# Side-chain choices in a minibinder for glutathione-specific gamma-glutamylcyclotransferase

The target is glutathione-specific gamma-glutamylcyclotransferase: MTQHFFGYGSLVNRATHSYPDAQAATLKGWRRTWIHTNTHPQSFLSVIRDPDCTIAGLVAHVPNGDWAALDTREIGYARHLDQAALGQTPHPIQVYAVPPKNRAASDPHPILLSYIDVVIQGFLAEYGPQGAVDFFDTTTGWHTPILNDRDAPIYPRAQLLTAEETALVDESLREIGARIIR

The starting minibinder is: MTAEEFIKRVKKLKTKEEAVELLKEFLKEDPGEIGNLNLEELDVPEDVKKGFREYLIKISGWV

Co-folded model of the target and the binder:
Amino acid sequence: MTQHFFGYGSLVNRATHSYPDAQAATLKGWRRTWIHTNTHPQSFLSVIRDPDCTIAGLVAHVPNGDWAALDTREIGYARHLDQAALGQTPHPIQVYAVPPKNRAASDPHPILLSYIDVVIQGFLAEYGPQGAVDFFDTTTGWHTPILNDRDAPIYPRAQLLTAEETALVDESLREIGARIIR
Amino acid sequence: MTAEEFIKRVKKLKTKEEAVELLKEFLKEDPGEIGNLNLEELDVPEDVKKGFREYLIKISGWV
């Protein structure tokens, strides 16, 4: 049984979990996108099949195949077996994606800025500044408004960002024309 | 428990605490089945809906 996951959002940020053997990796055939669910009042980051896309992320080990804790963290997603590239070597992984039955027909919910902060901090640590900027270019769904919840973060795994990290997020969001609401 | 059983039991809920406990019980068996529920559209007190909402936010990671 596959005992590794491929993370593409907050799981890229090692401050949000303690899964061992974490390594930068890429996943071909999927596009990262914001979607709305019928389970949560916030927009979720997910992936959809796209044979022309490759996304950056993080592979890590699930010791003893004990998926229960990670499945609980990722309520609303389902696991899919695939292969990620660690350098040039393919490696079997599980990737979480929101299944069609959990997708909302309309887009009533904002993206959390406190969540974006966590994701970008993770990509900055794993891939440097250009990799963090590339997250925005390789993710779709930015028409959805972003709730500025930094003063009282709603995201349960919110992190403290440096001024430099915060500036990177803010500049990147301005460049893509994101709509920030309160 | 099944989504059908959850819906039957949800009709008796009155508080946030009861909502959280029932939702925990449902999720223990199959967290992926939560999409078969439309929690915000249930005909239940607002405190019950608030309990569902707050608990889901608390435990979720948003991959």

All structures and effects on binding described here are computed estimates, and none has been measured.

## 1. G35N

Is G35N, in the binder's helix 3, likely to hurt the interaction?

Prediction: No, it should help greatly. G35 hydrogen-bonds through its backbone to target N38 and N102, whereas asparagine rests against target P99 and K101. Binder N36 also gains a hydrogen bond to K101, while binder E33 loses its salt bridge there. The added side-chain contact probably outweighs the losses. This mutant becomes the incumbent, the design on which further replacements are made.

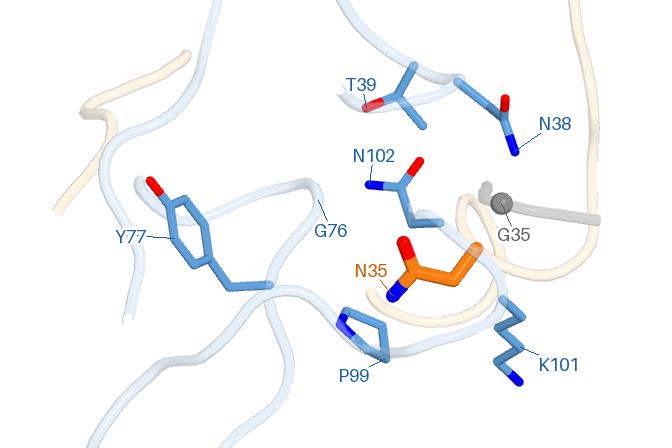
G35N near target N38, P99, K101 and N102, with the old side chain gray, the new one orange and target residues blue. Throughout, dashed lines are the polar contacts of just the one model drawn; some don't hold up in repeat predictions, and the text doesn't count them.

## 2. L56Y

Should L56Y be a priority when choosing binders to make?

Prediction: No, expected binding falls sharply. L56, in helix 4, lies against target H40 and I75. With tyrosine, the binder cannot be placed reliably, perhaps because the larger ring does not fit. The incumbent stays.

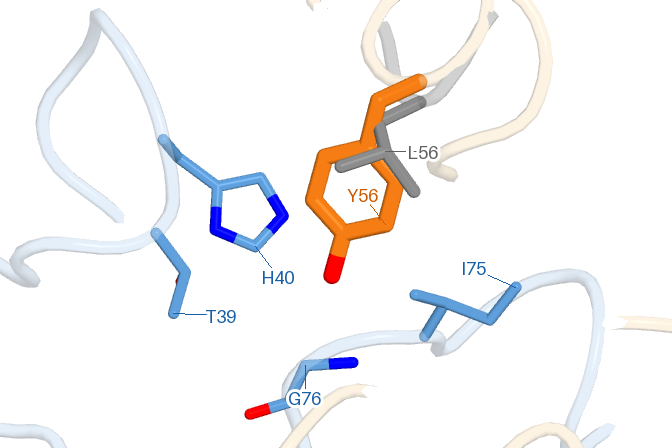
L56Y beside target T39, H40 and I75.

## 3. L27I

Suppose L27I is introduced into helix 2. What happens to binding?

Prediction: It likely improves. Both side chains touch target I75, so the contacts alone do not explain the preference for isoleucine's branching. L27I joins G35N in the incumbent.

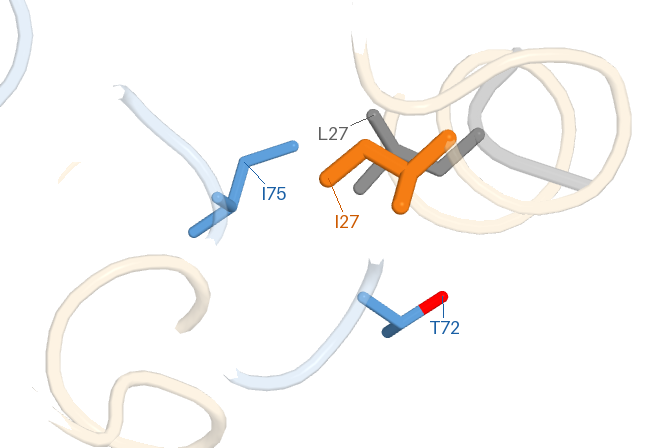
L27I beside target T72 and I75.

## 4. I59E

Is binding gained or reduced with I59E?

Prediction: Greatly reduced, as modelled. I59, in helix 4, covers target I75, while glutamate only grazes target T72 and R73. A charged group is probably a poor substitute beside this hydrophobic surface. The incumbent keeps I59.

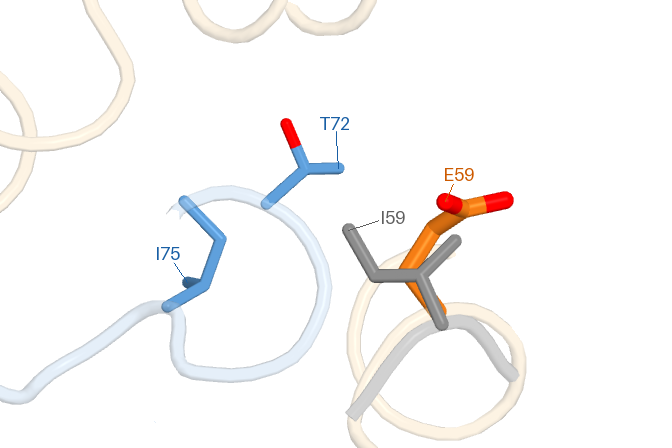
I59E with target T72 and I75.

## 5. P31Y+I57Q

Would P31Y+I57Q harm the interaction?

Prediction: Yes, probably severely. In helix 3, P31 touches target D71 and T72, but tyrosine keeps only D71. In helix 4, I57 touches target P41 and Q42, but the more polar glutamine keeps only Q42. Either loss could matter, and neither replacement is kept.

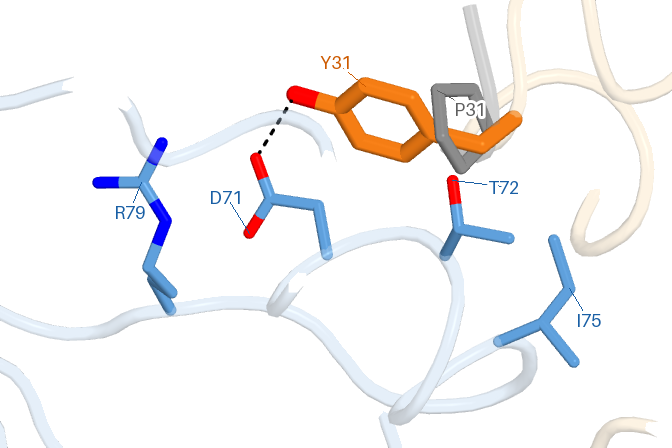
P31Y near target D71, T72, I75 and R79.

## 6. P31G

Does P31G deserve priority?

Prediction: No, computed binding drops steeply. Proline's contacts with target D71 and T72 give way to an uncertain binding arrangement. Proline restricts the backbone and glycine frees it, so this part of helix 3 may become too flexible. P31 stays.

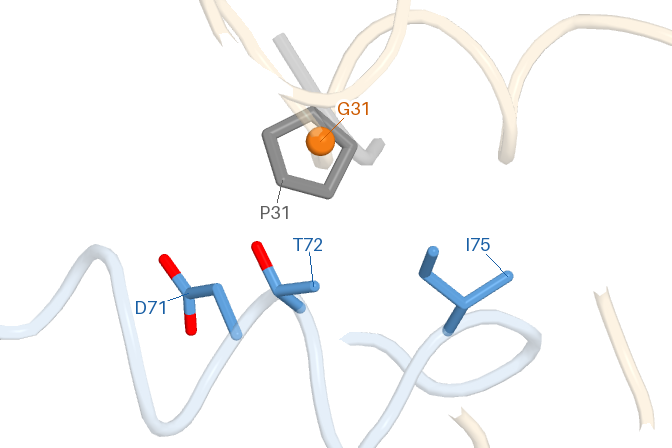
P31G near target D71, T72 and I75.

## 7. I57V+K58A

What happens if helix 4 carries I57V+K58A?

Prediction: Probably little change. The shorter valine keeps target P41 but gives up Q42, and binder position 58 only brushes target P156 as either lysine or alanine. This suggests that neither the lysine's charge nor isoleucine's extra carbon is essential. The incumbent is unchanged.

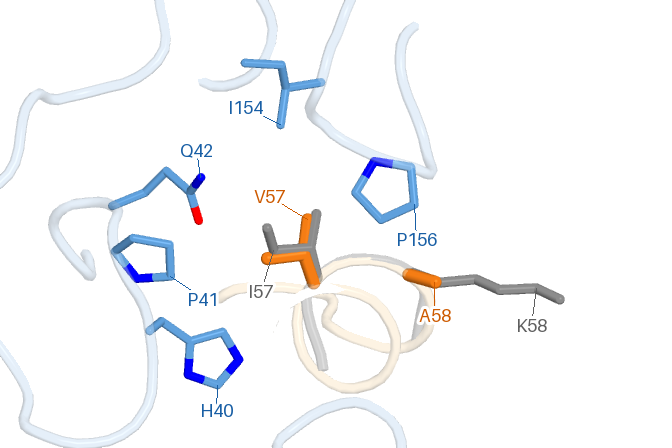
I57V+K58A with target P41, Q42, I154 and P156.

## 8. I59T

Does binding rise or fall with I59T?

Prediction: It is expected to fall. Threonine branches like isoleucine but is smaller and polar, and it merely skims target R157. Binder positions 59 and 56 both lose target I75, again suggesting that covering this residue matters. I59 is retained.

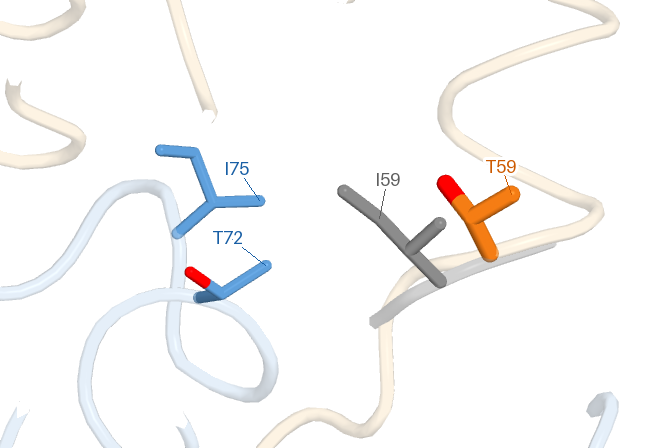
I59T beside target T72 and I75.

## 9. I34R

Is I34R, in helix 3, likely to weaken the interaction?

Prediction: Yes, it should weaken it greatly. Arginine keeps isoleucine's contacts with target T39 and I75 and adds a hydrogen bond to T39. However, binder N35 loses target K101, and binder L56 loses T39. The long, charged side chain may unsettle its neighbours at a cost that one hydrogen bond cannot repay. The incumbent stands.

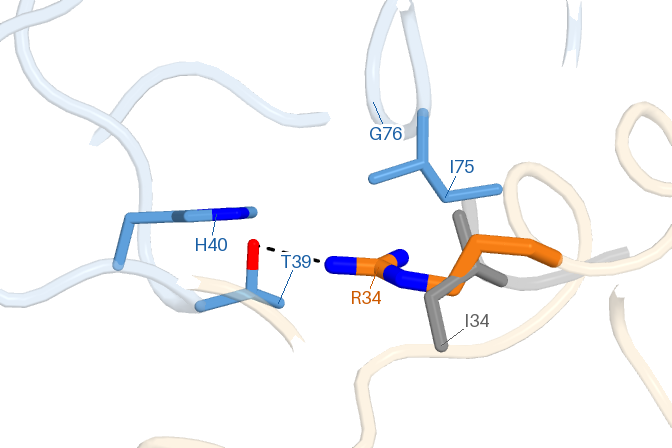
I34R among target T39, H40, I75 and G76.

## 10. N36F+I59L

Should N36F+I59L be high on the list to make?

Prediction: No, modelled binding is far weaker. Phenylalanine touches target K101 but cannot reproduce asparagine's hydrogen bond to it. Leucine trades target I75 for T72 and a backbone hydrogen bond to target R157. The two effects cannot be separated, and neither replacement goes forward.

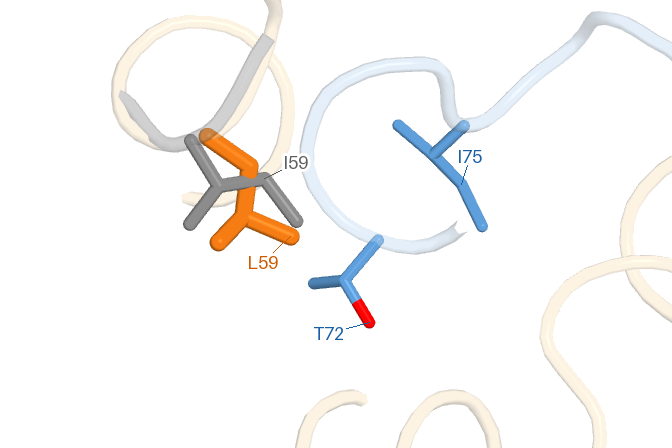
I59L with target T72 and I75.

## 11. G61W

Suppose the binder's terminal loop takes G61W. How does binding respond?

Prediction: It probably weakens a great deal. The backbone hydrogen bonds to target S10, R73 and Y155 persist, and tryptophan adds contact with target L11, H17, R73 and R157. These contacts do not explain the decline, though the loop may need a conformation that glycine adopts more easily. G61 stays.

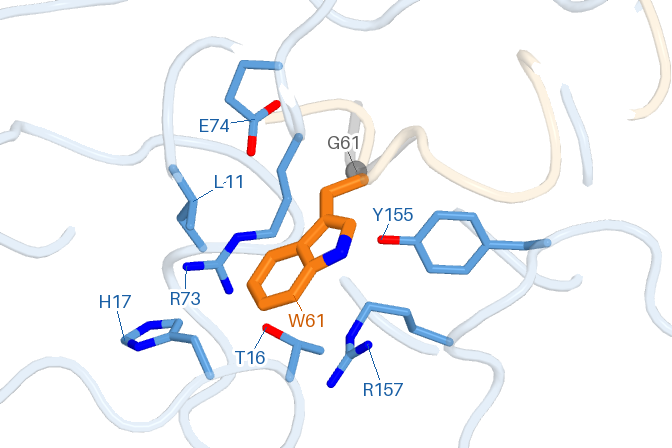
G61W among target L11, H17, R73, Y155 and R157.

## 12. L56G+K58Q

Is binding gained or reduced with L56G+K58Q?

Prediction: It is likely much reduced, and no dependable bound structure emerges. Glycine removes the leucine side chain that meets target T39, H40 and I75, and may destabilize helix 4. K58 hardly reaches target P156, making L56G the likelier cause, although the pair cannot prove it. Both are set aside.

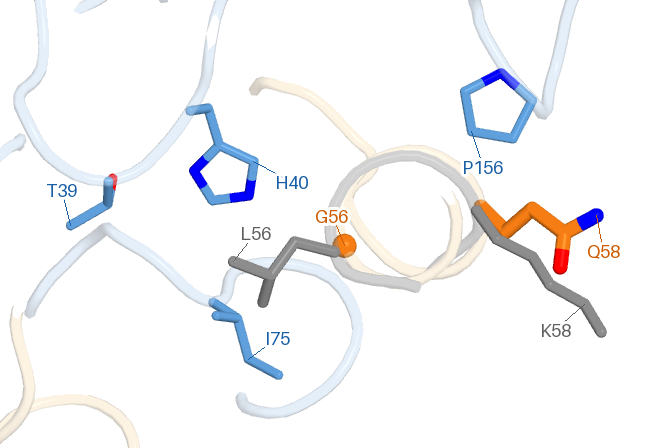
L56G+K58Q with target T39, H40, I75 and P156.

## 13. L39I+W62M

Are the loop replacements L39I+W62M likely to hurt binding?

Prediction: No, they should help. Binder L39 has no consistent partner, whereas I39 touches target T39 and forms a backbone-to-backbone hydrogen bond with target N38. The slimmer methionine keeps tryptophan's packing against target Q42, F44 and Y115 but loses Y155 and P156, while binder V63 gains target L45. Neither replacement can be credited alone, and both enter the incumbent.

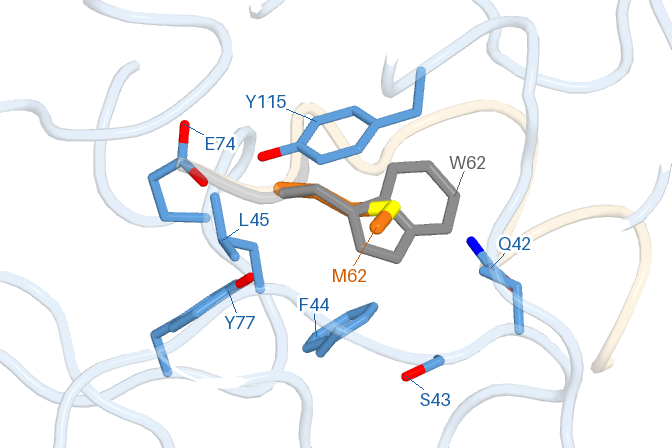
W62M among target Q42, F44, L45, E74 and Y115.

## 14. P31V+M62Y

Is there reason to prioritize P31V+M62Y?

Prediction: Not particularly, as expected binding is about the same. Valine keeps target D71 and adds I75. Tyrosine keeps target F44 and Y115, reaches Y155 and hydrogen-bonds to Q42. Elsewhere, binder I34 loses target T39, and binder V63 loses target G9 and L45. Gains and losses may cancel, and the incumbent remains.

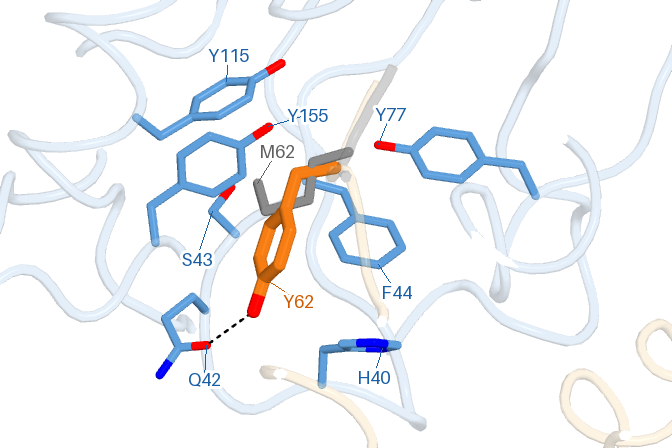
M62Y among target Q42, F44, Y77, Y115 and Y155.

## 15. I34H+R53Y

What would I34H+R53Y do to binding?

Prediction: It would probably weaken it sharply. Histidine keeps target I75 but loses T39, and neighbouring binder N35 no longer rests against target G76, P99 and K101. In helix 4, tyrosine meets target P41 as arginine does. The contacts point toward I34H, although R53Y may contribute. Neither is adopted.

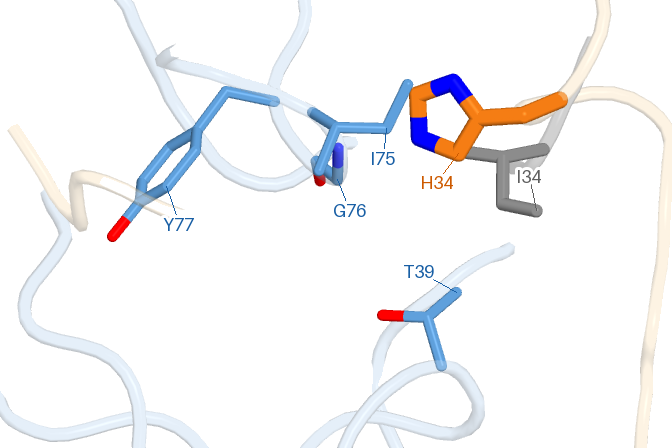
I34H near target T39, I75, G76 and Y77.

## 16. N35V

Does N35V strengthen or weaken binding?

Prediction: It should weaken it greatly. In the incumbent, N35 nestles among target G76, P99, K101 and N102, hydrogen-bonding to N102 and the backbone of target Y77. Valine touches only K101 and N102, and its side chain cannot form those bonds. Binder N38 also loses its hydrogen bond to target N38. The site appears to favor a polar amide, and N35 stays.

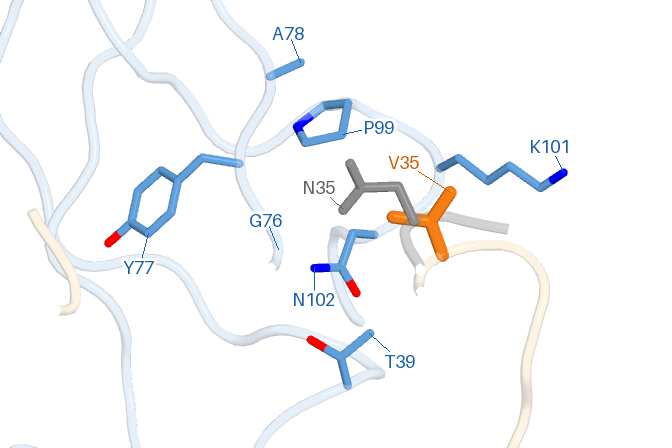
N35V among target G76, Y77, P99, K101 and N102.

## What this target wants from a binder

The best design overall carries L27I+G35N+L39I+W62M and is predicted, with a confidently modelled interface, to bind far better than the start.

Its sequence is: MTAEEFIKRVKKLKTKEEAVELLKEFIKEDPGEINNLNIEELDVPEDVKKGFREYLIKISGMV

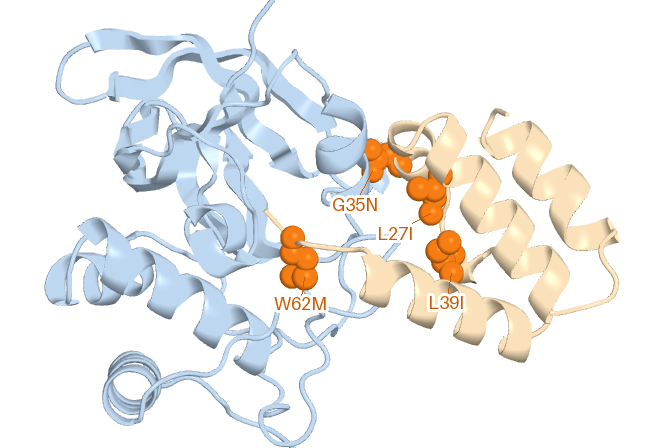
The final complex, with the target pale blue, the binder pale orange and side chains that differ from the start as orange spheres.

The predictions favor aliphatic side chains around target I75, supplied by binder I27, I34, L56 and I59. Beside that cluster they favor polar partners, with binder N35 bonding to target Y77 and N102, and binder N36 to target K101. Binder I39, favored together with M62, adds contact with target N38 and T39.

At the binder's tail, G61 and V63 make backbone hydrogen bonds to the target stretch from G9 to L11. Position 62 appears to accept methionine or an aromatic ring against target F44 and Y115, and positions 57 and 58 tolerate trimming to valine and alanine.

The predictions disfavor polar or charged residues at binder position 59, arginine at 34, valine at 35, glycine at 31, and bulky rings at 56 or 61, even where a replacement adds contacts.